# Designing a minibinder against an actinomycete KR domain protein

The target was a KR domain-containing protein from Actinomycetes, and the sequence used may represent just one domain of it. Its binding site consisted mostly of loops, with parts of several helices and strands.

Target sequence: MPVIAIVGAGPGMGLSIARRFGAEGFQVVLISRTKEKVEALAAQLVADGVEAAAFAADVMRPDTVHSALAAAVDRFGPIDVLEYSPADRGLAGVSAAEATAEDLQTQIDHYLYGAVAAVSQALPGMLERGSGTLLFSTGGSSVQPRGGSFATIGIAAASLRNYAMTLNVELAERGIHAAHVAISVFIGSGPGTEADTIAEHYWTAHTKRDKPEIVHVLPGDTP

Starting minibinder, 65 residues: SEELRRRKRELIRQMAAIAGKIPARVVDYHEISKMADDDDVDEASVKALERMLEEMLEELERRRR

Modelled complex:
């Protein structure tokens, strides 16, 4: 059975992605910072007949990400799909003009270095098998700058976006598809914003393997 | 604390009520969605949401003109 590992799994997008892949016969690994919360999400999937497991990791601490993904491999075997969507902490952003290097470092640790840790664990096995999918989620500020309270968030998320798209270029000939998904809607706020609707993009990215980026916006809006 | 959680829920409710009136290029709605999903709350996170709501309300007032 194929395996998806979802790093940064929450009750919104993370659970919807898990259900979408689980419906296709994937075993699901959920990874997030708070063990009891991610175990509760895994229990919901198990109740729906999906093979699922939960592991705790803090994306700000790369060694915990490595250990959680190693435990996922011990439990279910090789990871076929890795999805990285750093979430959970509500790390406050700072305007670009007011940001210190420390403000940026925190956001970069969260968005970029956590992703590098996850990829460094999962990618070697994918290269050996000649197959894999790497999916990275951000908000629209990675694509189109915002100001004010979103500025340092957008700077760090843009670094993750570029990392994802660089992986796409480098890995395509080795059978590995990397893609970035930008979510530019308030999830659950109206038609076209449902987490389950957005989760379809991740399945499409995995199966179609034809684009380095998918941007989810409402009709007539921009990223 | 329960007071902070109640304040957070009210802030998210207010943001949701005006979300359709403010274009995505002004706010990062996915970041707000992530904060809404997070049960952890402290004074710093509530203040961050208050600043974000203030920025949204300022944009809404600007667009009325």
């Amino acid at each position: 059975m194929p395996v998806i590992a979802i790093v940064g799994a929450g009750p919104g997008m993370g659970l919807s992605i898990a259900r979408r892949f689980g419906a296709e016969g994937f075993q699901v690994v959920l990874i997030s910072r708070t063990k009891e919360k991610v175990e509760a999400l895994a229990a919901q999937l198990v109740a729906d007949g999906v093979e699922a497991a939960a592991f705790a990791a803090d994306v700000m601490r790369p060694d915990t990400v490595h250990s959680a993904l190693a435990a996922a491999v011990d439990r279910f075997g090789p990871i076929d799909v890795l999805e990285y969507s750093p979430a959970d902490r509500g790390l406050a952003g700072v305007s670009a003009a007011e940001a210190t290097a420390e403000d940026l470092q925190t956001q970069i640790d969260h968005y970029l270095y956590g992703a590098v840790a996850a990829v460094s664990q999962a990618l070697p096995g994918m290269l050996e098998r000649g197959s894999g999918t790497l999916l990275f989620s951000t908000g629209g500020s990675s694509v189109q700058p915002r100001g004010g309270s979103f500025a340092t968030i957008g700077i760090a998320a843009a670094s993750l976006r570029n990392y994802a798209m660089t992986l796409n270029v480098e890995l395509a000939e080795r059978g590995i598809h990397a893609a970035h998904v930008a979510i530019s809607v308030f999830i659950g706020s109206g038609p076209g914003t449902e987490a389950d609707t957005i989760a379809e993009h991740y399945w499409t990215a995995h199966t179609k393997r034809d684009k380095p980026e998918i941007v989810h916006v409402l009709p007539g809006d921009t990223p | 604390s329960e007071e902070l959680r109640r304040r957070k829920r009210e802030l998210i409710r207010q943001m949701a009520a005006i979300a359709g009136k403010i274009p995505a290029r002004v706010v990062d709605y996915h970041e707000i969605s992530k904060m809404a999903d997070d049960d952890d709350v402290d004074e710093a996170s509530v203040k961050a949401l208050e600043r974000m709501l203030e920025e949204m309300l300022e944009e809404l007032e600007r667009r009325r003109r």

All structures and outcomes below were computed, and none was measured in an assay. Each variant was made from, and compared with, the best design up to that point, called the parent sequence.

## 1. H30L

His30, in the binder's second helix, packed against target Thr138, Gly139 and Ile183. With H30L, predicted affinity was essentially unchanged. Leucine kept all three contacts, suggesting that the imidazole's polar groups were dispensable.

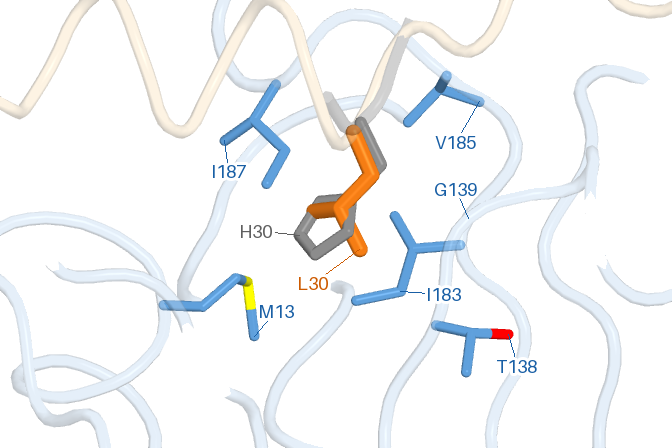
H30L near target Thr138, Gly139 and Ile183, with the old side chain gray, the new one orange and target residues blue. The close-ups each come from a single predicted structure, whose polar contacts are dashed; a bond that most other predictions lack is treated as absent in the text.

## 2. H30L, M35I and D40E

This variant paired H30L with M35I and D40E. Binder Met35, also in helix 2, had rested on target Gly90, and Asp40, in the following loop, had formed a salt bridge with target Lys37. The combination was expected to neither help nor hurt. Leu30 packed as before, Ile35 found no stable partner, and the longer Glu40 paired with both Lys37 and Arg89 of the target. Small gains and losses may have cancelled.

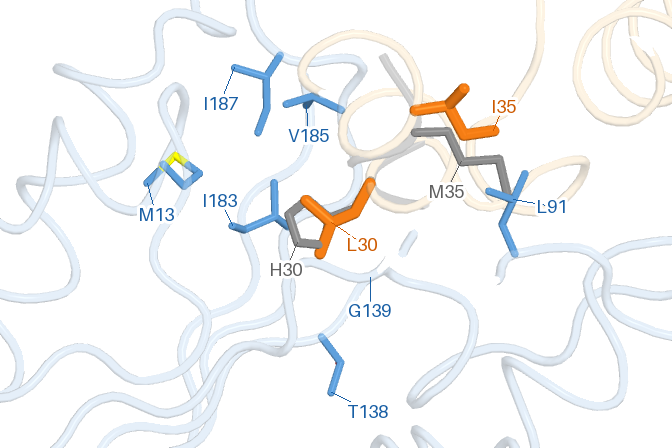
H30L and M35I, with target residues including Leu91, Thr138 and Ile183.

## 3. R25F, Y29F and S33D

The binder's loop residue Arg25 only grazed the target, around Arg146. In helix 2, Tyr29 packed on target Val185 and Phe186, while Ser33 lay against target Phe186 and Ile187 and hydrogen-bonded to the latter's backbone. Together, R25F, Y29F and S33D were expected to reduce affinity.

Phe25 remained peripheral, and Phe29 and Asp33 kept their predecessors' contacts. Elsewhere, binder Ala24 and Lys34 lost hydrogen bonds to target Asp221 and Tyr111, respectively, and binder Asp40 lost its salt bridge. Placing a carboxylate against hydrophobic residues may have been costly, but no mutation was tested alone.

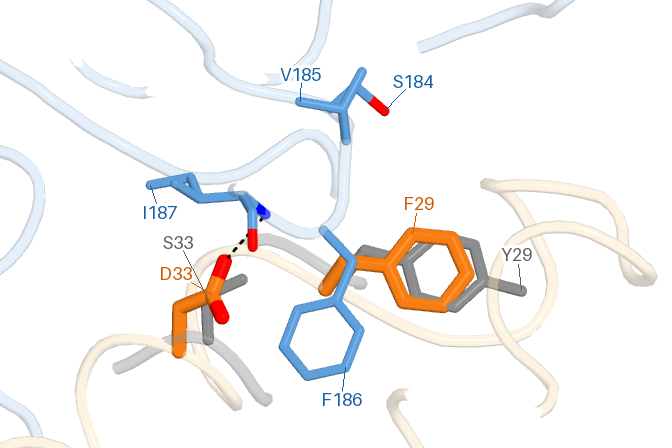
S33D and Y29F beside target Ser184, Val185, Phe186 and Ile187.

## 4. E31S

Binder Glu31, in helix 2, hydrogen-bonded to target Tyr111 and packed on target Ile153. E31S made little difference to predicted affinity. The short serine hardly reached either residue, and binder Lys34 lost its bonds to target Pro86 and Tyr111 while gaining one to the Gly8 backbone. Glutamate therefore seemed inessential here.

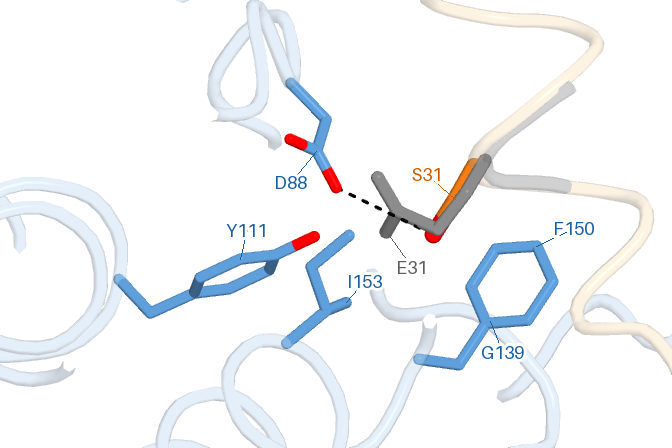
E31S with target Asp88, Tyr111, Phe150 and Ile153.

## 5. H30N

H30N put a smaller polar residue in place of binder His30, which touched target Thr138, Gly139 and Ile183. Predicted affinity stayed level. Asparagine lost Thr138 but retained the other two, so the position appeared tolerant of both polar and nonpolar side chains.

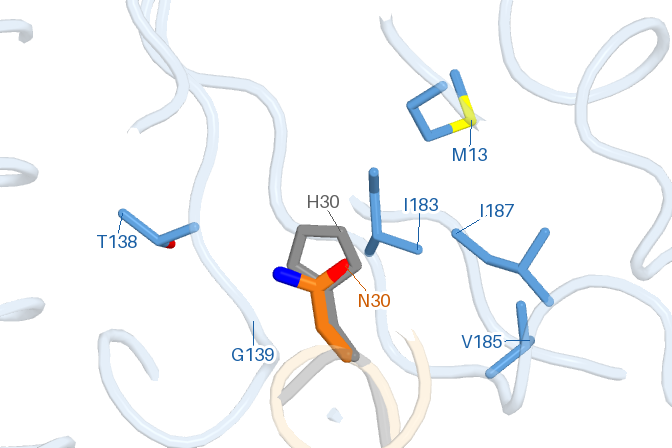
H30N near target Thr138, Gly139 and Ile183.

## 6. D38E

D38E lengthened binder Asp38, a loop residue salt-bridged to target Lys37. No appreciable change in affinity was expected. Glutamate kept that bridge and added another to target Arg33. Such pairs often contribute little when water competes for them, which may have applied here.

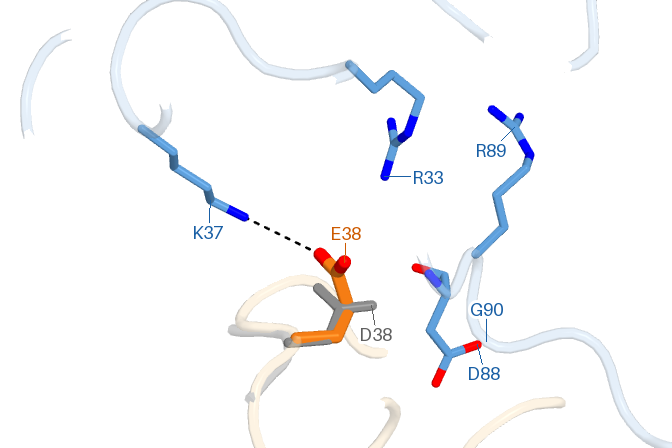
D38E with target residues including Arg33 and Lys37.

## 7. E31M

E31M replaced binder Glu31, the partner of target Tyr111 and Ile153, with a flexible nonpolar residue. The variant matched the parent sequence in predicted affinity. Methionine kept the Ile153 packing without the hydrogen bond, and binder Lys34 again switched partners, now to the target's Gly8 and Ser85 backbones. Bonds to Tyr111 again looked dispensable.

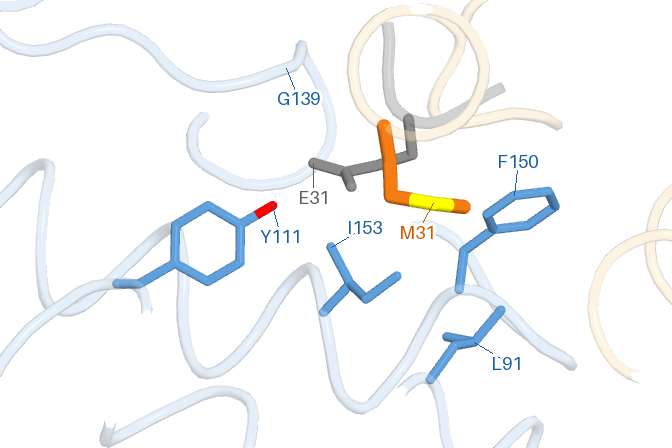
E31M with target Leu91, Tyr111, Phe150 and Ile153.

## 8. V26E

Val26, in the binder loop before helix 2, brushed target Arg146 and Phe150. V26E left predicted affinity about where it was. Glutamate stayed just as marginal and formed no salt bridge with the arginine, which probably explained the lack of benefit. Binder Asp40 also lost its bridge to target Lys37, without evident cost.

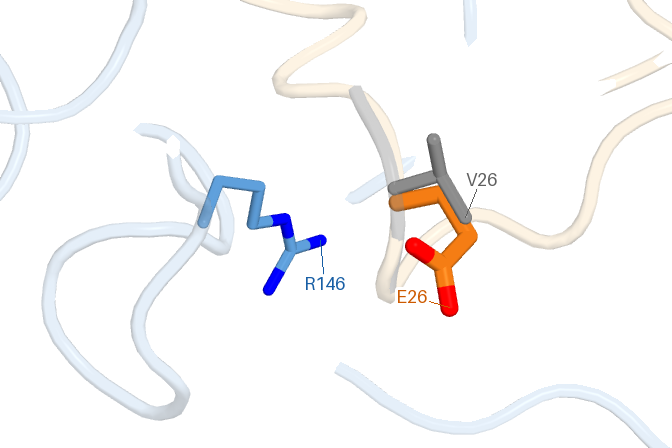
V26E beside target Arg146.

## 9. A16R

Ala16, in the binder's first helix, touched only target Phe186. With A16R, predicted affinity was higher, and this variant became the parent sequence.

Arginine kept the Phe186 contact, extended to target Ser189 and hydrogen-bonded to the backbone of target Ile187. Its long aliphatic stem can pack while its tip donates hydrogen bonds, a combination that probably suited a loop offering both an aromatic ring and accessible backbone.

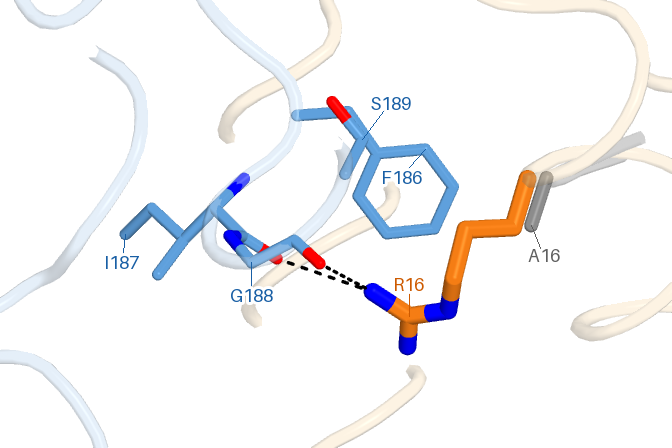
A16R against target Phe186, Ile187, Gly188 and Ser189.

## 10. V26P, E31V and K34Q

V26P altered the binder's peripheral loop valine, while E31V and K34Q replaced two helix 2 residues bonded to target Tyr111. Glu31 had also packed on target Ile153, and Lys34 had bonded to the target's Pro86 backbone. Predicted affinity held steady.

Pro26 remained marginal, Val31 packed on target Phe150 and Ile153, and Gln34 kept the Pro86 bond and touched target Ala87. The added packing may have offset the two lost hydrogen bonds.

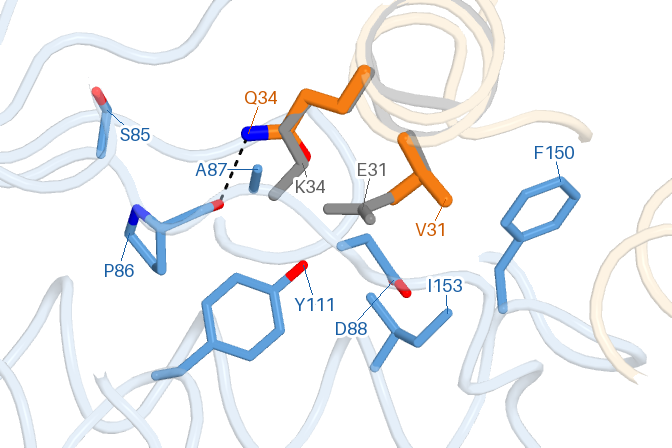
K34Q and E31V with target Pro86, Ala87, Tyr111, Phe150 and Ile153.

## 11. R16L, D28T and E31V

Here R16L and D28T accompanied E31V. Binder Arg16 had bonded to the target's Ile187 backbone, and Glu31 to target Tyr111. Asp28, just before helix 2, had packed on target Gly139, Ser141 and Phe150 and bonded to both the side chain and backbone of Ser141. Predicted affinity was lower for this variant.

Leu16 and Thr28 kept their packing, but each lost a hydrogen bond to the target backbone. Val31 touched target Asp88 and Ile153. Because E31V had been tolerated in variant 10, the two lost backbone bonds were the likelier cause, although their effects could not be separated.

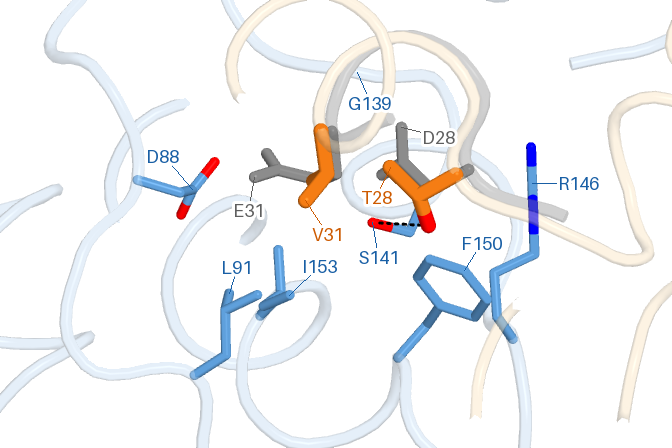
D28T and E31V with target Asp88, Ser141, Phe150 and Ile153.

## 12. H30L, E31V and D37E

All three mutations lay in binder helix 2. His30 had packed on target Thr138, Gly139 and Ile183, Glu31 had contacted target Tyr111 and Ile153, and Asp37 had rested on target Pro11. H30L, E31V and D37E were together expected to enhance affinity, and all were carried forward.

Leu30 now also reached target Met13, Val31 packed on Ile153, and Glu37 added a hydrogen bond to the target's Gly12 backbone. Binder Asp38 regained a salt bridge with target Lys37, while binder Lys34 lost its Tyr111 bond. Better hydrophobic fit and glutamate's longer reach may both have contributed. H30L had been neutral alone and the other two were never isolated, so the credit belonged to the set.

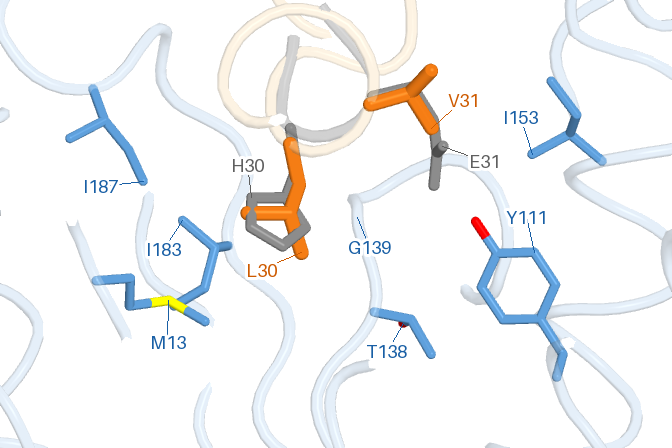
H30L and E31V with target Met13, Tyr111, Ile153 and Ile183.

## 13. A19Y

Ala19, in the loop after the binder's first helix, contacted only target Phe186. A19Y was expected to help, and it joined the parent sequence.

Tyrosine packed on target Phe186, Ser189 and Leu218 and hydrogen-bonded to the Phe186 backbone. Nearby, binder Met15 gained contact with Phe186, and binder Arg16 bonded to Ser189. The ring probably filled space that alanine had left empty, outweighing polar contacts lost by binder Ala24 and Asp39.

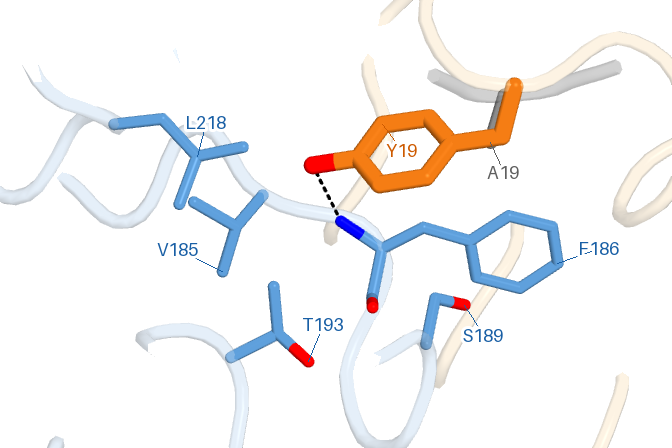
A19Y among target Val185, Phe186, Ser189, Thr193 and Leu218.

## 14. K34Q, M52Y and R62K

Binder Lys34 bonded to target Ser85 and the Pro86 backbone. In helix 3, Met52 packed on target Ser149 and Phe150, and Arg62 had no lasting contact. Combining K34Q, M52Y and R62K had no clear effect on predicted affinity, so none was kept.

Gln34 retained the Pro86 bond and traded Ser85 for packing on target Ala87. Lys62 stayed unengaged, and binder Leu30 lost target Met13. Tyr52 merely reproduced methionine's contacts, suggesting that the ring had little more to gain there.

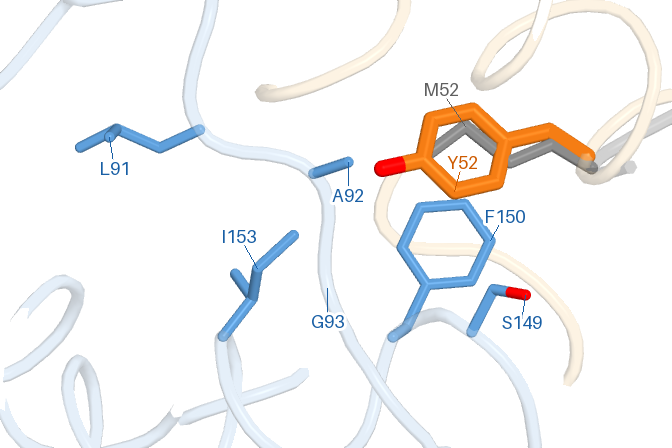
M52Y with target residues including Ala92, Ser149 and Phe150.

## 15. R51K

Arg51, in binder helix 3, skimmed target Ser149. Predicted affinity was much the same with R51K, and the parent sequence stood. Lysine kept the charge and the same faint contact, consistent with a position at the interface's edge.

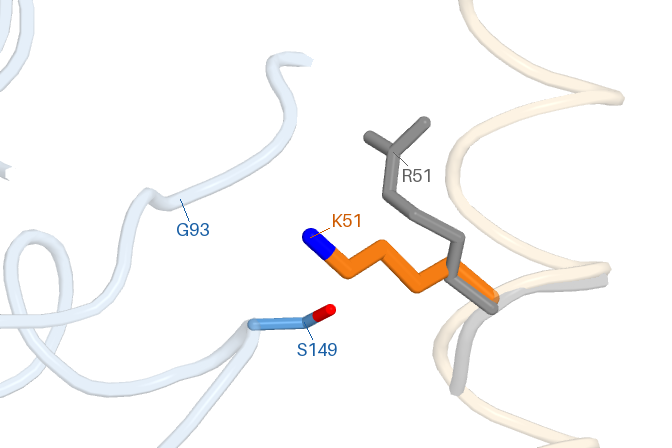
R51K near target Gly93 and Ser149.

## The resulting design

The best design was variant 13, carrying A16R, A19Y, H30L, E31V and D37E. Its predicted affinity was far higher than the starting design's, and its interface was modelled with confidence.

Final sequence: SEELRRRKRELIRQMRAIYGKIPARVVDYLVISKMAEDDDVDEASVKALERMLEEMLEELERRRR

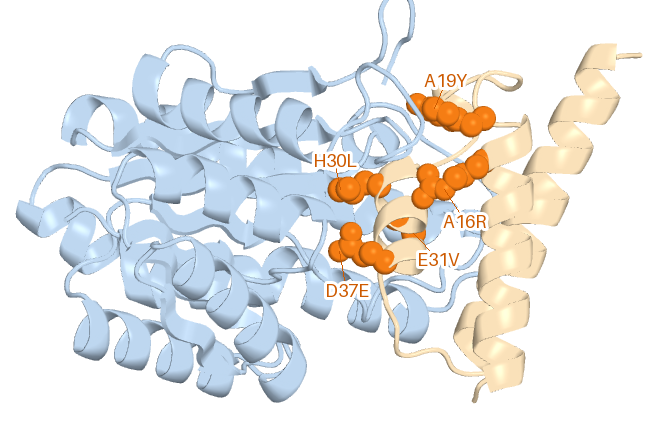
The final complex, with the target pale blue, the binder pale orange and side chains that differ from the start as orange spheres.

## What the target wants from a binder

The predictions most clearly favored large side chains that both pack and hydrogen-bond along the target loop from Phe186 to Ser189: arginine at binder position 16 and tyrosine at 19. Binder Met15, Tyr29 and Ile32 completed the packing around Phe186, and binder Ser33 bonded to the Ile187 backbone.

In helix 2, the favored combination was Leu30 against target Met13 and Ile183, Val31 against target Phe150 and Ile153, and Glu37 by target Pro11, although positions 30 and 31 tolerated other residues. Binder Val27, Ile32 and Met52 also covered Phe150. Binder Asp28 and Glu55 supplied polar contacts to target Ser141 and Ser149, respectively, and the binder backbone at 24 and 27 bonded to target Arg146.

The predictions argued for caution over replacing binder Arg16 or Asp28 with residues that lose their backbone bonds, and over the R25F, Y29F and S33D set, though this evidence came from combined mutations. They showed no need for bonds to target Tyr111, and no reward for extra salt bridges from binder positions 38 and 40 or for the mutations tried at peripheral positions 26 and 51.